The target is a transcriptional coactivator p15 (PC4) C-terminal domain-containing protein from Alphaproteobacteria.

Target sequence: MSNSIPIAVVEKNRTEEVRISLDVMHGRRLFNTRVYYEVGDGTKRPGKAGLALRLECLESFAEAVTSALMTARAKGYLK

Starting antibody Fv, numbered sequentially along each chain: VH: EVQLVESGGGLVKPGGSLKLSCTASGFTFSDYRFSWVRQTPEKRLEWVAFISFDGGNTYYPDTVKGRFTISRDNAENTLYLQMSSLKSEDTAIYYCARNKHSHFTYWGLGTTLTVSS VL: DIQMTQSPSSLSASLGGRVTITCKASQDIQSDVAWYQHKPGKGPRLLIHYGRLIKPGIPSRFSGSGSGRDYSFSISNLEPEDVATYYCLQTYNRPSFGAGTKLELK

Computed backbone of the complex, before any changes:
Amino acid sequence: MSNSIPIAVVEKNRTEEVRISLDVMHGRRLFNTRVYYEVGDGTKRPGKAGLALRLECLESFAEAVTSALMTARAKGYLK
Amino acid sequence: EVQLVESGGGLVKPGGSLKLSCTASGFTFSDYRFSWVRQTPEKRLEWVAFISFDGGNTYYPDTVKGRFTISRDNAENTLYLQMSSLKSEDTAIYYCARNKHSHFTYWGLGTTLTVSS
Amino acid sequence: DIQMTQSPSSLSASLGGRVTITCKASQDIQSDVAWYQHKPGKGPRLLIHYGRLIKPGIPSRFSGSGSGRDYSFSISNLEPEDVATYYCLQTYNRPSFGAGTKLELK
């Protein structure tokens, strides 16, 4: 049985989205991101693009992403 | 504000034809894909048509394939459903729906088709 | 096609109570499930998508859970405005709905 906990969906573009979840692989909980793309009939399928991190890496990853966001704001790259 | 307004429903005899319209406002119409979904008298919801951003791809379930045609006019912000060879089983409230994030985020109020002798 | 088996078909509950509706998919749909509220004379209203993500503006007393083939939707602290029919929807592939659950208040 799948033991995935859905966390968020981030729109990437009109036909792609990034799905964020807490998954289980080999008995370990992982932070997972994966690009899903639309096929011709409107359904979504997982692509090759993604990142899975062990939970002990998650805090460091979140801090790095937050730093990128704050830098982008300071430089005026965000609306 | 996102608005979807269906029109064109009515009473039609079996074998007849009818064209539904859905006028959209409050968003950039050409940025979105659309579907038609119907509610039967038994209160079941059934997806009946899908159209891509530019109208280049359309899809239908087998129950309506060959009889229904979805189309769009991006210049007029309007979605259409042309229905032909109508059957009593097609009696339903027809909704237009905007697709987003693999689901239908906004729906109209519906327009009623009744197919009866 | 993926079948969504929704249960119960109807239920009755008291104001302030809690109800749970389930949908079982005929295959793993990887949380590609949404929940809709439908009242007569209105279009369906999206409540939950991606299994448990509540749409902005929807009260937090609505919740979703589940994985694989088995999904649940709950309403806590029931209010009179919650009288409606509720549907699950899978969008893993060509969309298909559960048969619906009519909620009434005692």

All structures and binding changes here are computed predictions, and none has been confirmed by measurement.

What happens with light-chain Q30R, R52P and Y92L? Arg52 rests against the target's Ile5 and Pro6 and hydrogen-bonds to the Pro6 backbone, while Gln30 and Tyr92 only graze the target. The variant comes out behind the starting design in the prediction. Pro52 keeps only the packing against Pro6, and the other two positions stay peripheral. Proline cannot donate a hydrogen bond, which may contribute.

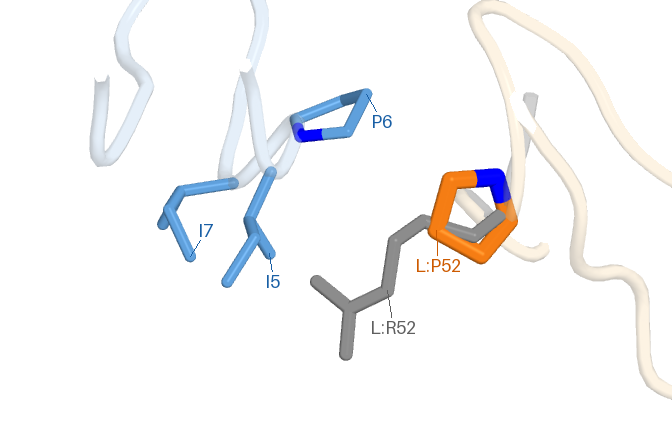
Light-chain R52P, with the old side chain gray, the new one orange, and target Ile5, Pro6 and Ile7 blue. Dashes in these pictures mark polar contacts in a single prediction; a bond that most other predictions lack is treated as absent in the text.

How do heavy-chain F53E and light-chain L53S and N93Y fare? Phe53 lies against target Arg14 and Thr15, Leu53 covers target Ile7 through Val9, and Asn93 brushes target Thr43. The predicted loss is large. No reliable binding pose emerges, though replacing two hydrophobic contacts with polar groups is a plausible cause.

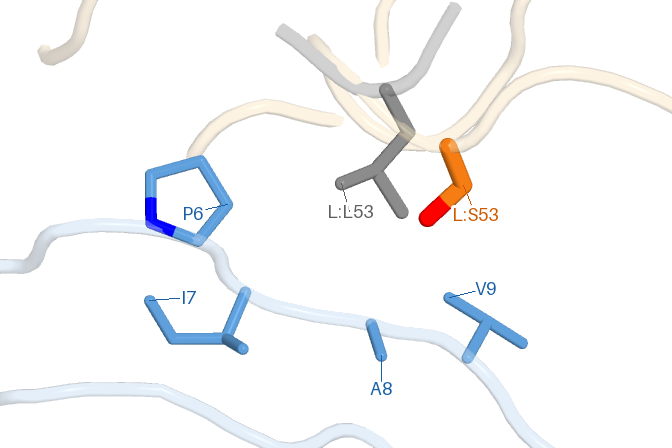
Light-chain L53S beside target Ile7, Ala8 and Val9.

What about heavy-chain Y59L with light-chain Y50S and Y92H? Tyr59 contacts target Gly40 and Asp41, hydrogen-bonding to the Gly40 backbone. Tyr50 spans target Pro6, Ala8, Val9 and Arg19, while Tyr92 contributes little contact. This variant falls far behind in the prediction and cannot be placed with confidence. Serine probably cannot replace the broad ring at position 50, but that substitution is not tested alone.

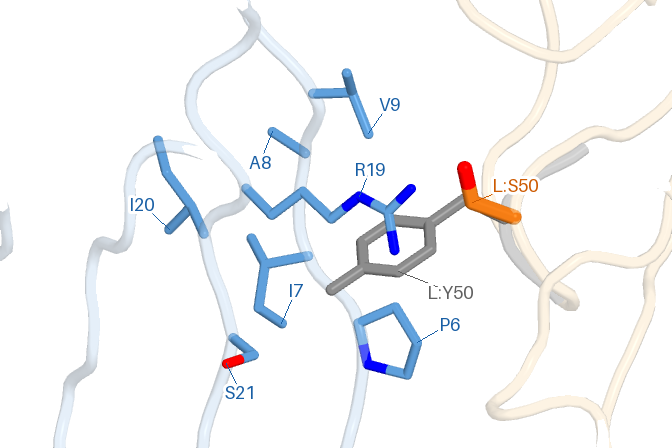
Light-chain Y50S facing target Pro6, Ala8, Val9 and Arg19.

What do light-chain S31H, N93R and P95R do? Ser31 skims target Pro6, Asn93 skims target Thr43, and Pro95 has no lasting contact. The result is a predicted gain, and this variant replaces the starting design as the incumbent.

His31 packs against target Ser4 and Pro6 and hydrogen-bonds to the Ser4 backbone. Arg95 bonds to the backbone of target Asp41 and Gly42, while Arg93 stays marginal. Heavy-chain His101 gains bonds to target Glu17 and Lys44, although heavy-chain Tyr59 loses its bond. The added hydrogen bonds likely help secure two separate target loops.

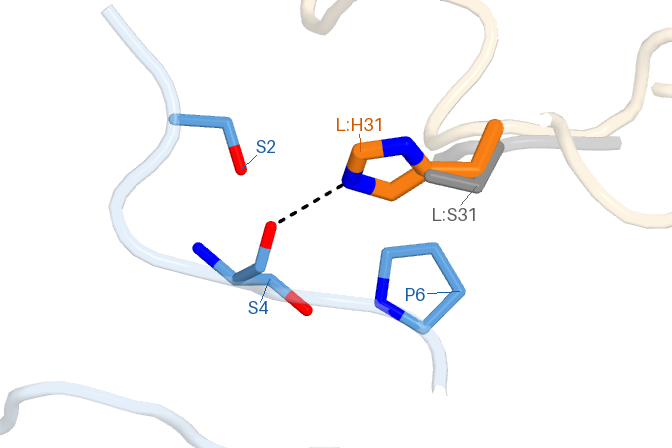
Light-chain S31H near target Ser2, Ser4 and Pro6.

What does heavy-chain Y59L do alone? In the incumbent, Tyr59 sits against target Gly40 and Asp41. The variant comes out behind in the prediction. Leucine reaches only Asp41, suggesting that a flat ring covers this loop better than a shorter, branched side chain.

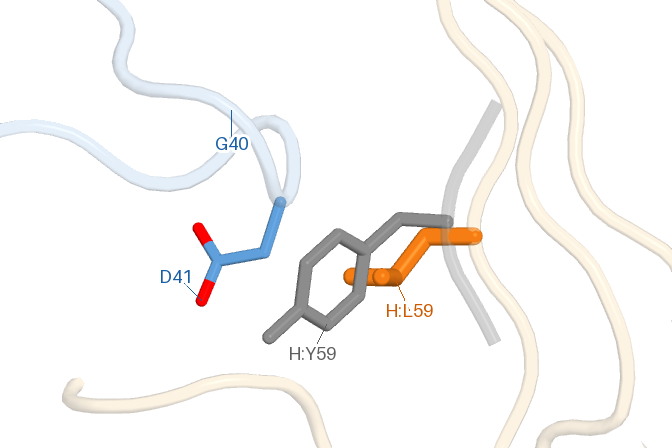
Heavy-chain Y59L beside target Gly40 and Asp41.

Does light-chain R52K, which preserves the charge, make a difference? Arg52 touches target Ile5 and Pro6 and bonds to the latter's backbone. The answer is a predicted loss. Lysine still meets Pro6 but gives up Ile5 and the hydrogen bond, so arginine's reach and guanidinium group appear to matter beyond its charge.

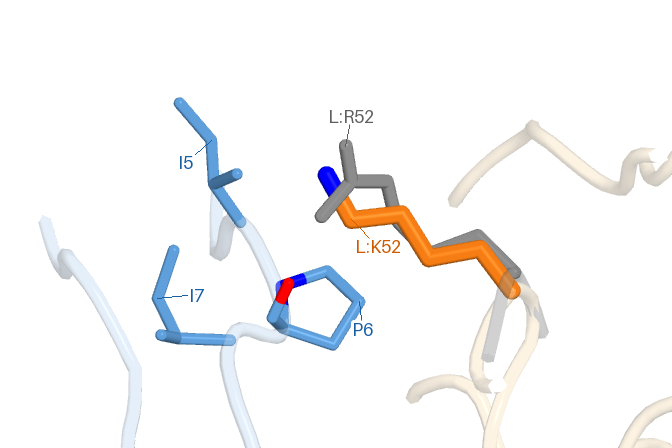
Light-chain R52K next to target Ile5, Pro6 and Ile7.

What if light-chain R52K joins heavy-chain F53A, Y59N and S102N? Arg52 and Tyr59 hold the contacts just described, Phe53 meets target Arg14, and Ser102 meets target Thr43. The prediction puts this combination behind. Ala53 has no stable contact, Asn59 loses Gly40, Asn102 makes only glancing contacts, and Lys52 again lacks the hydrogen bond. The cost may be spread over several sites.

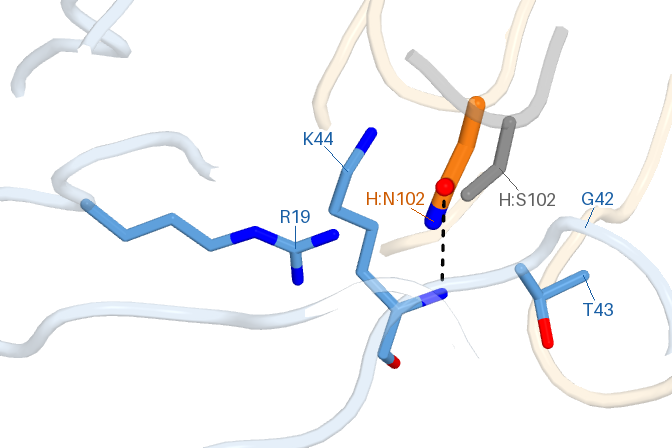
Heavy-chain S102N among target Arg19, Gly42, Thr43 and Lys44.

How does the incumbent respond to light-chain Y50I, L53Y, R93H and R95H? Tyr50 and Leu53 cover the target strand around Ala8, Arg95 bonds to target Asp41 and Gly42, and Arg93 sits loosely nearby. A large predicted loss follows, with no dependable pose to inspect. Disturbing the strand and loop contacts together could explain it.

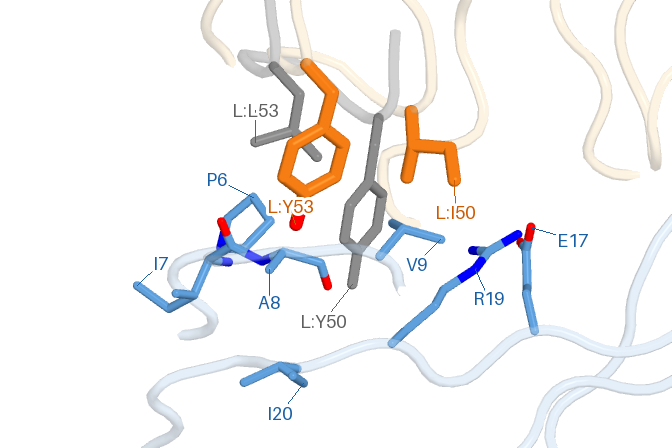
Light-chain L53Y and Y50I by target Pro6 through Val9, Glu17 and Arg19.

What comes of heavy-chain D31Q with light-chain D32Y, Y50G and R93T? Asp31 and Asp32 form salt bridges with target Arg14 and Arg19 respectively, Tyr50 covers the strand, and Arg93 is peripheral. The variant lands far behind in the prediction, and its pose is uncertain. It removes two charge partners and an aromatic ring, any of which might matter.

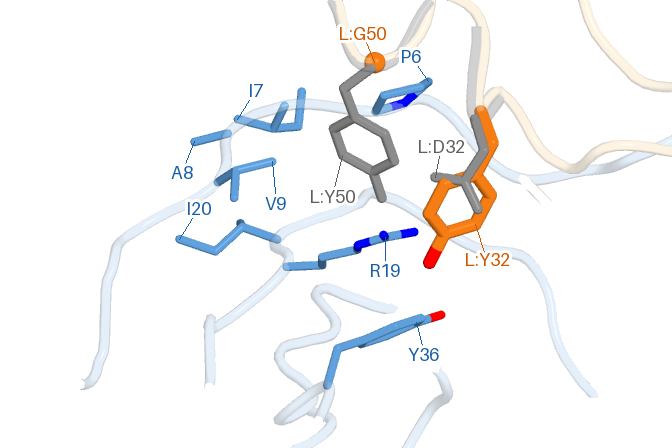
Light-chain Y50G and D32Y, laid onto the incumbent's pose, near target Pro6 through Val9, Arg19 and Tyr36.

Where do light-chain T91Y, Y92S and R95N lead? Thr91 grazes target Thr43, Tyr92 bonds through its backbone to target Arg45, and Arg95 holds target Asp41 and Gly42. They bring a predicted loss. Tyr91 remains marginal and Ser92 keeps the backbone bond, but Asn95 lets go of the loop, making it the likeliest cause.

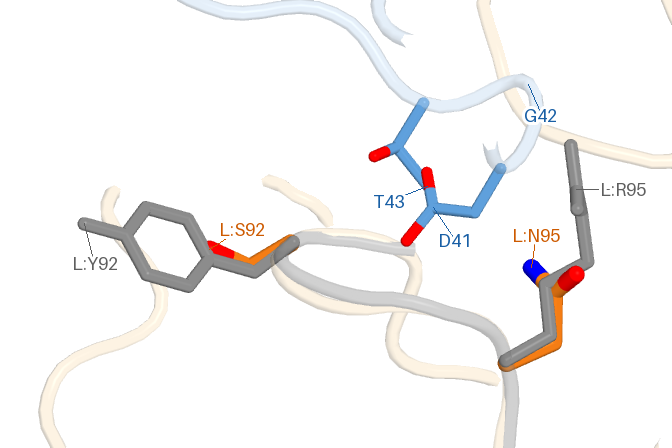
Light-chain R95N and Y92S with target Asp41, Gly42 and Thr43.

And heavy-chain D31N, F53N and S102L? Asp31 and Phe53 both engage target Arg14, while Ser102 lies against target Thr43. Here the predicted loss is large. Asn31 touches Arg14 without a salt bridge, Asn53 loses steady contact, and Leu102 settles against target Gly42 and Lys44. A poorer fit around Arg14 and extra bulk at position 102 may both contribute.

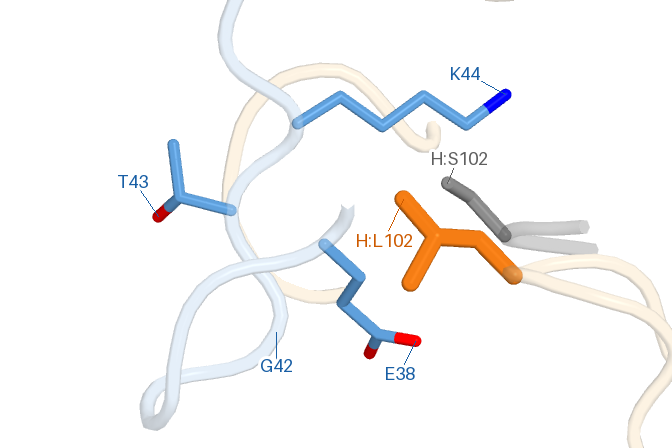
Heavy-chain S102L amid target Glu38, Gly42, Thr43 and Lys44.

What does heavy-chain S102H do by itself? It replaces the serine nestled against target Thr43. The variant comes out behind in the prediction. His102 merely brushes target Lys44, while heavy-chain Arg33 and Phe50 lose their packing against target Glu38 and Gly42. This suggests a site with little spare room, consistent with the asparagine and leucine variants.

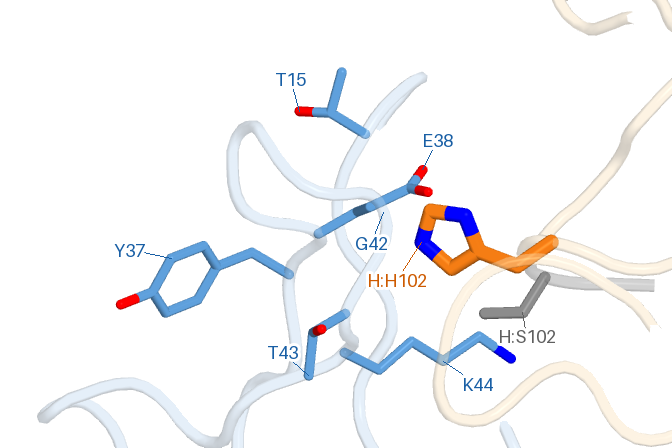
Heavy-chain S102H near target Glu38, Gly42, Thr43 and Lys44.

How do heavy-chain K100R and light-chain H31L and L53F compare? Lys100 just reaches target Glu11, His31 contacts target Ser4 and Pro6, and Leu53 covers target Ile7 and Ala8. The prediction is roughly a tie, so the incumbent stays. In a shifted pose, Arg100 forms a salt bridge with Glu11, Leu31 trades the Ser4 bond for packing along Pro6 through Ala8, and Phe53 keeps only Ala8. These changes may cancel out.

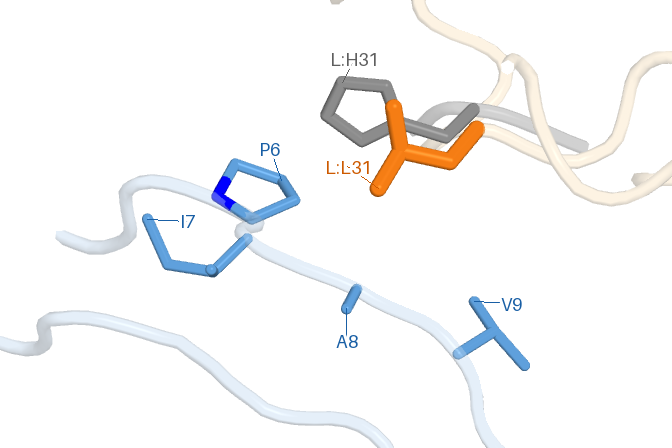
Light-chain H31L by target Pro6 through Val9, with the old binder laid onto the new pose.

What is the effect of light-chain R95N alone? Arg95 bonds to the backbone of target Asp41 and Gly42 and lies against Gly42. It is a predicted loss. Asn95 makes no lasting contact, and heavy-chain His101 loses its contacts with target Val9, Glu17 and Lys44. Asparagine seems too short to reach the loop, and arginine may also steady the neighboring interface.

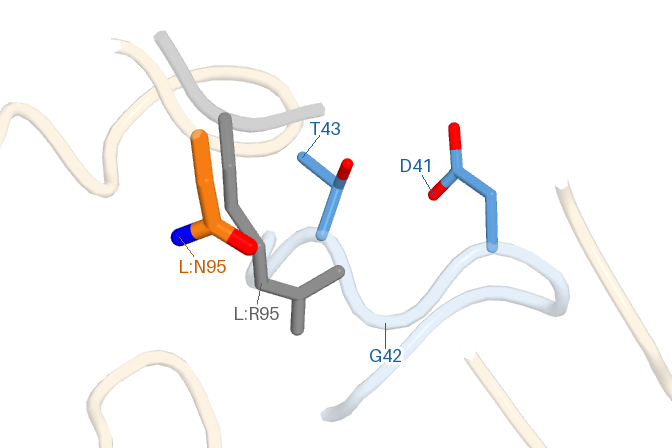
Light-chain R95N opposite target Asp41, Gly42 and Thr43.

What about light-chain R94G, next door? Arg94 bonds to target Asp41 through its own backbone. This variant comes out ahead in the prediction and becomes the incumbent. Gly94 keeps the same bond, which needs no side chain, but the contacts do not explain the gain.

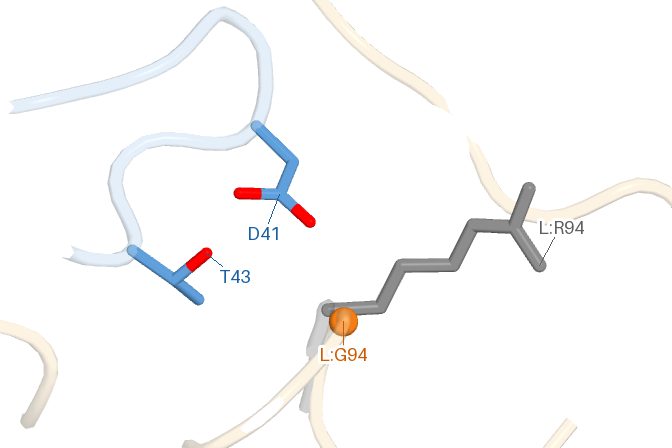
Light-chain R94G beside target Asp41 and Thr43.

What follows from heavy-chain R33G with light-chain Q30D, G51T and T91V? Arg33 forms a salt bridge with target Glu38, bonds to the backbone of target Arg14, and sits near the target's positively charged Lys44. The three light-chain residues make little or no contact. A predicted gain makes this variant the incumbent.

Gly33 has no stable contact, and the new light-chain residues only skim the target. Heavy-chain Lys100 and His101 now engage target Glu11, and heavy-chain Phe53 regains target Thr15, though a few other contacts disappear. Relief of repulsion near Lys44 may help, but no substitution can be credited individually.

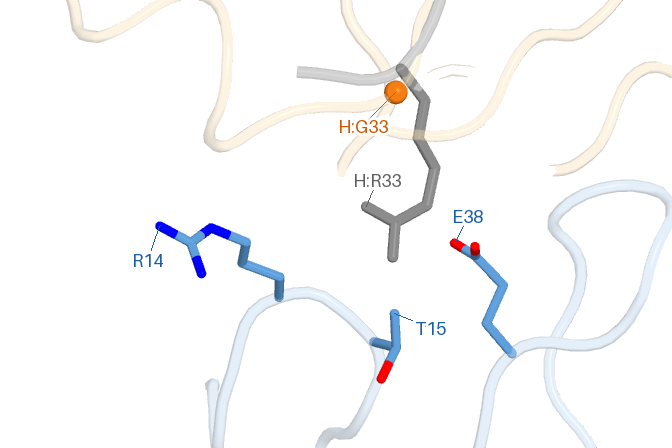
Heavy-chain R33G with target Arg14, Thr15 and Glu38.

This design is the best overall and comes out far ahead of the start in the prediction. It carries heavy-chain R33G and light-chain Q30D, S31H, G51T, T91V, N93R, R94G and P95R.

Final sequence: VH: EVQLVESGGGLVKPGGSLKLSCTASGFTFSDYGFSWVRQTPEKRLEWVAFISFDGGNTYYPDTVKGRFTISRDNAENTLYLQMSSLKSEDTAIYYCARNKHSHFTYWGLGTTLTVSS VL: DIQMTQSPSSLSASLGGRVTITCKASQDIDHDVAWYQHKPGKGPRLLIHYTRLIKPGIPSRFSGSGSGRDYSFSISNLEPEDVATYYCLQVYRGRSFGAGTKLELK

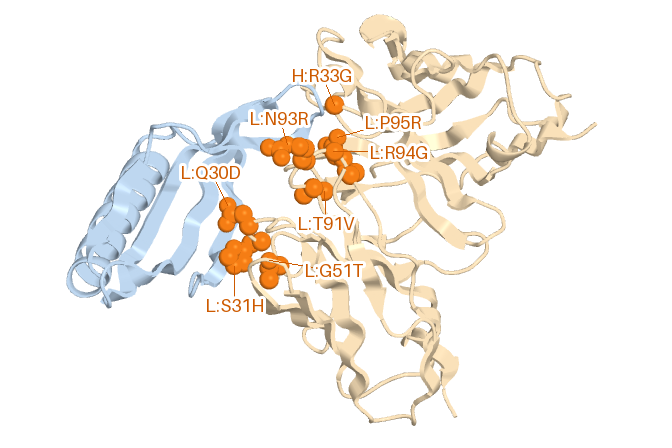
The final complex, with the target pale blue, the binder pale orange, and side chains that differ from the start as orange spheres.

The predictions favor a binder that covers the target from Ser4 to Val9 while holding the loop around Asp41. Along the first stretch, that means an aromatic light-chain Tyr50, a hydrophobic light-chain Leu53, and light-chain Arg52 bonding to the target backbone, with light-chain His31 alongside. At the loop, it means the long hydrogen-bond donor light-chain Arg95 and the rings of heavy-chain Tyr59 and Phe50. Small residues are favored at heavy-chain 102 and light-chain 94.

Complementary charges complete the modelled interface. Heavy-chain Asp31 and Lys100 pair with target Arg14 and Glu11, flanked by heavy-chain Phe53 and His101, and light-chain Asp32 pairs with target Arg19. Single substitutions argue against shortening light-chain Arg52 or Arg95, removing the ring of heavy-chain Tyr59, or enlarging heavy-chain Ser102. Combined substitutions suggest, less directly, that light-chain Tyr50, heavy-chain Phe53 and the two salt-bridging aspartates are also best left in place.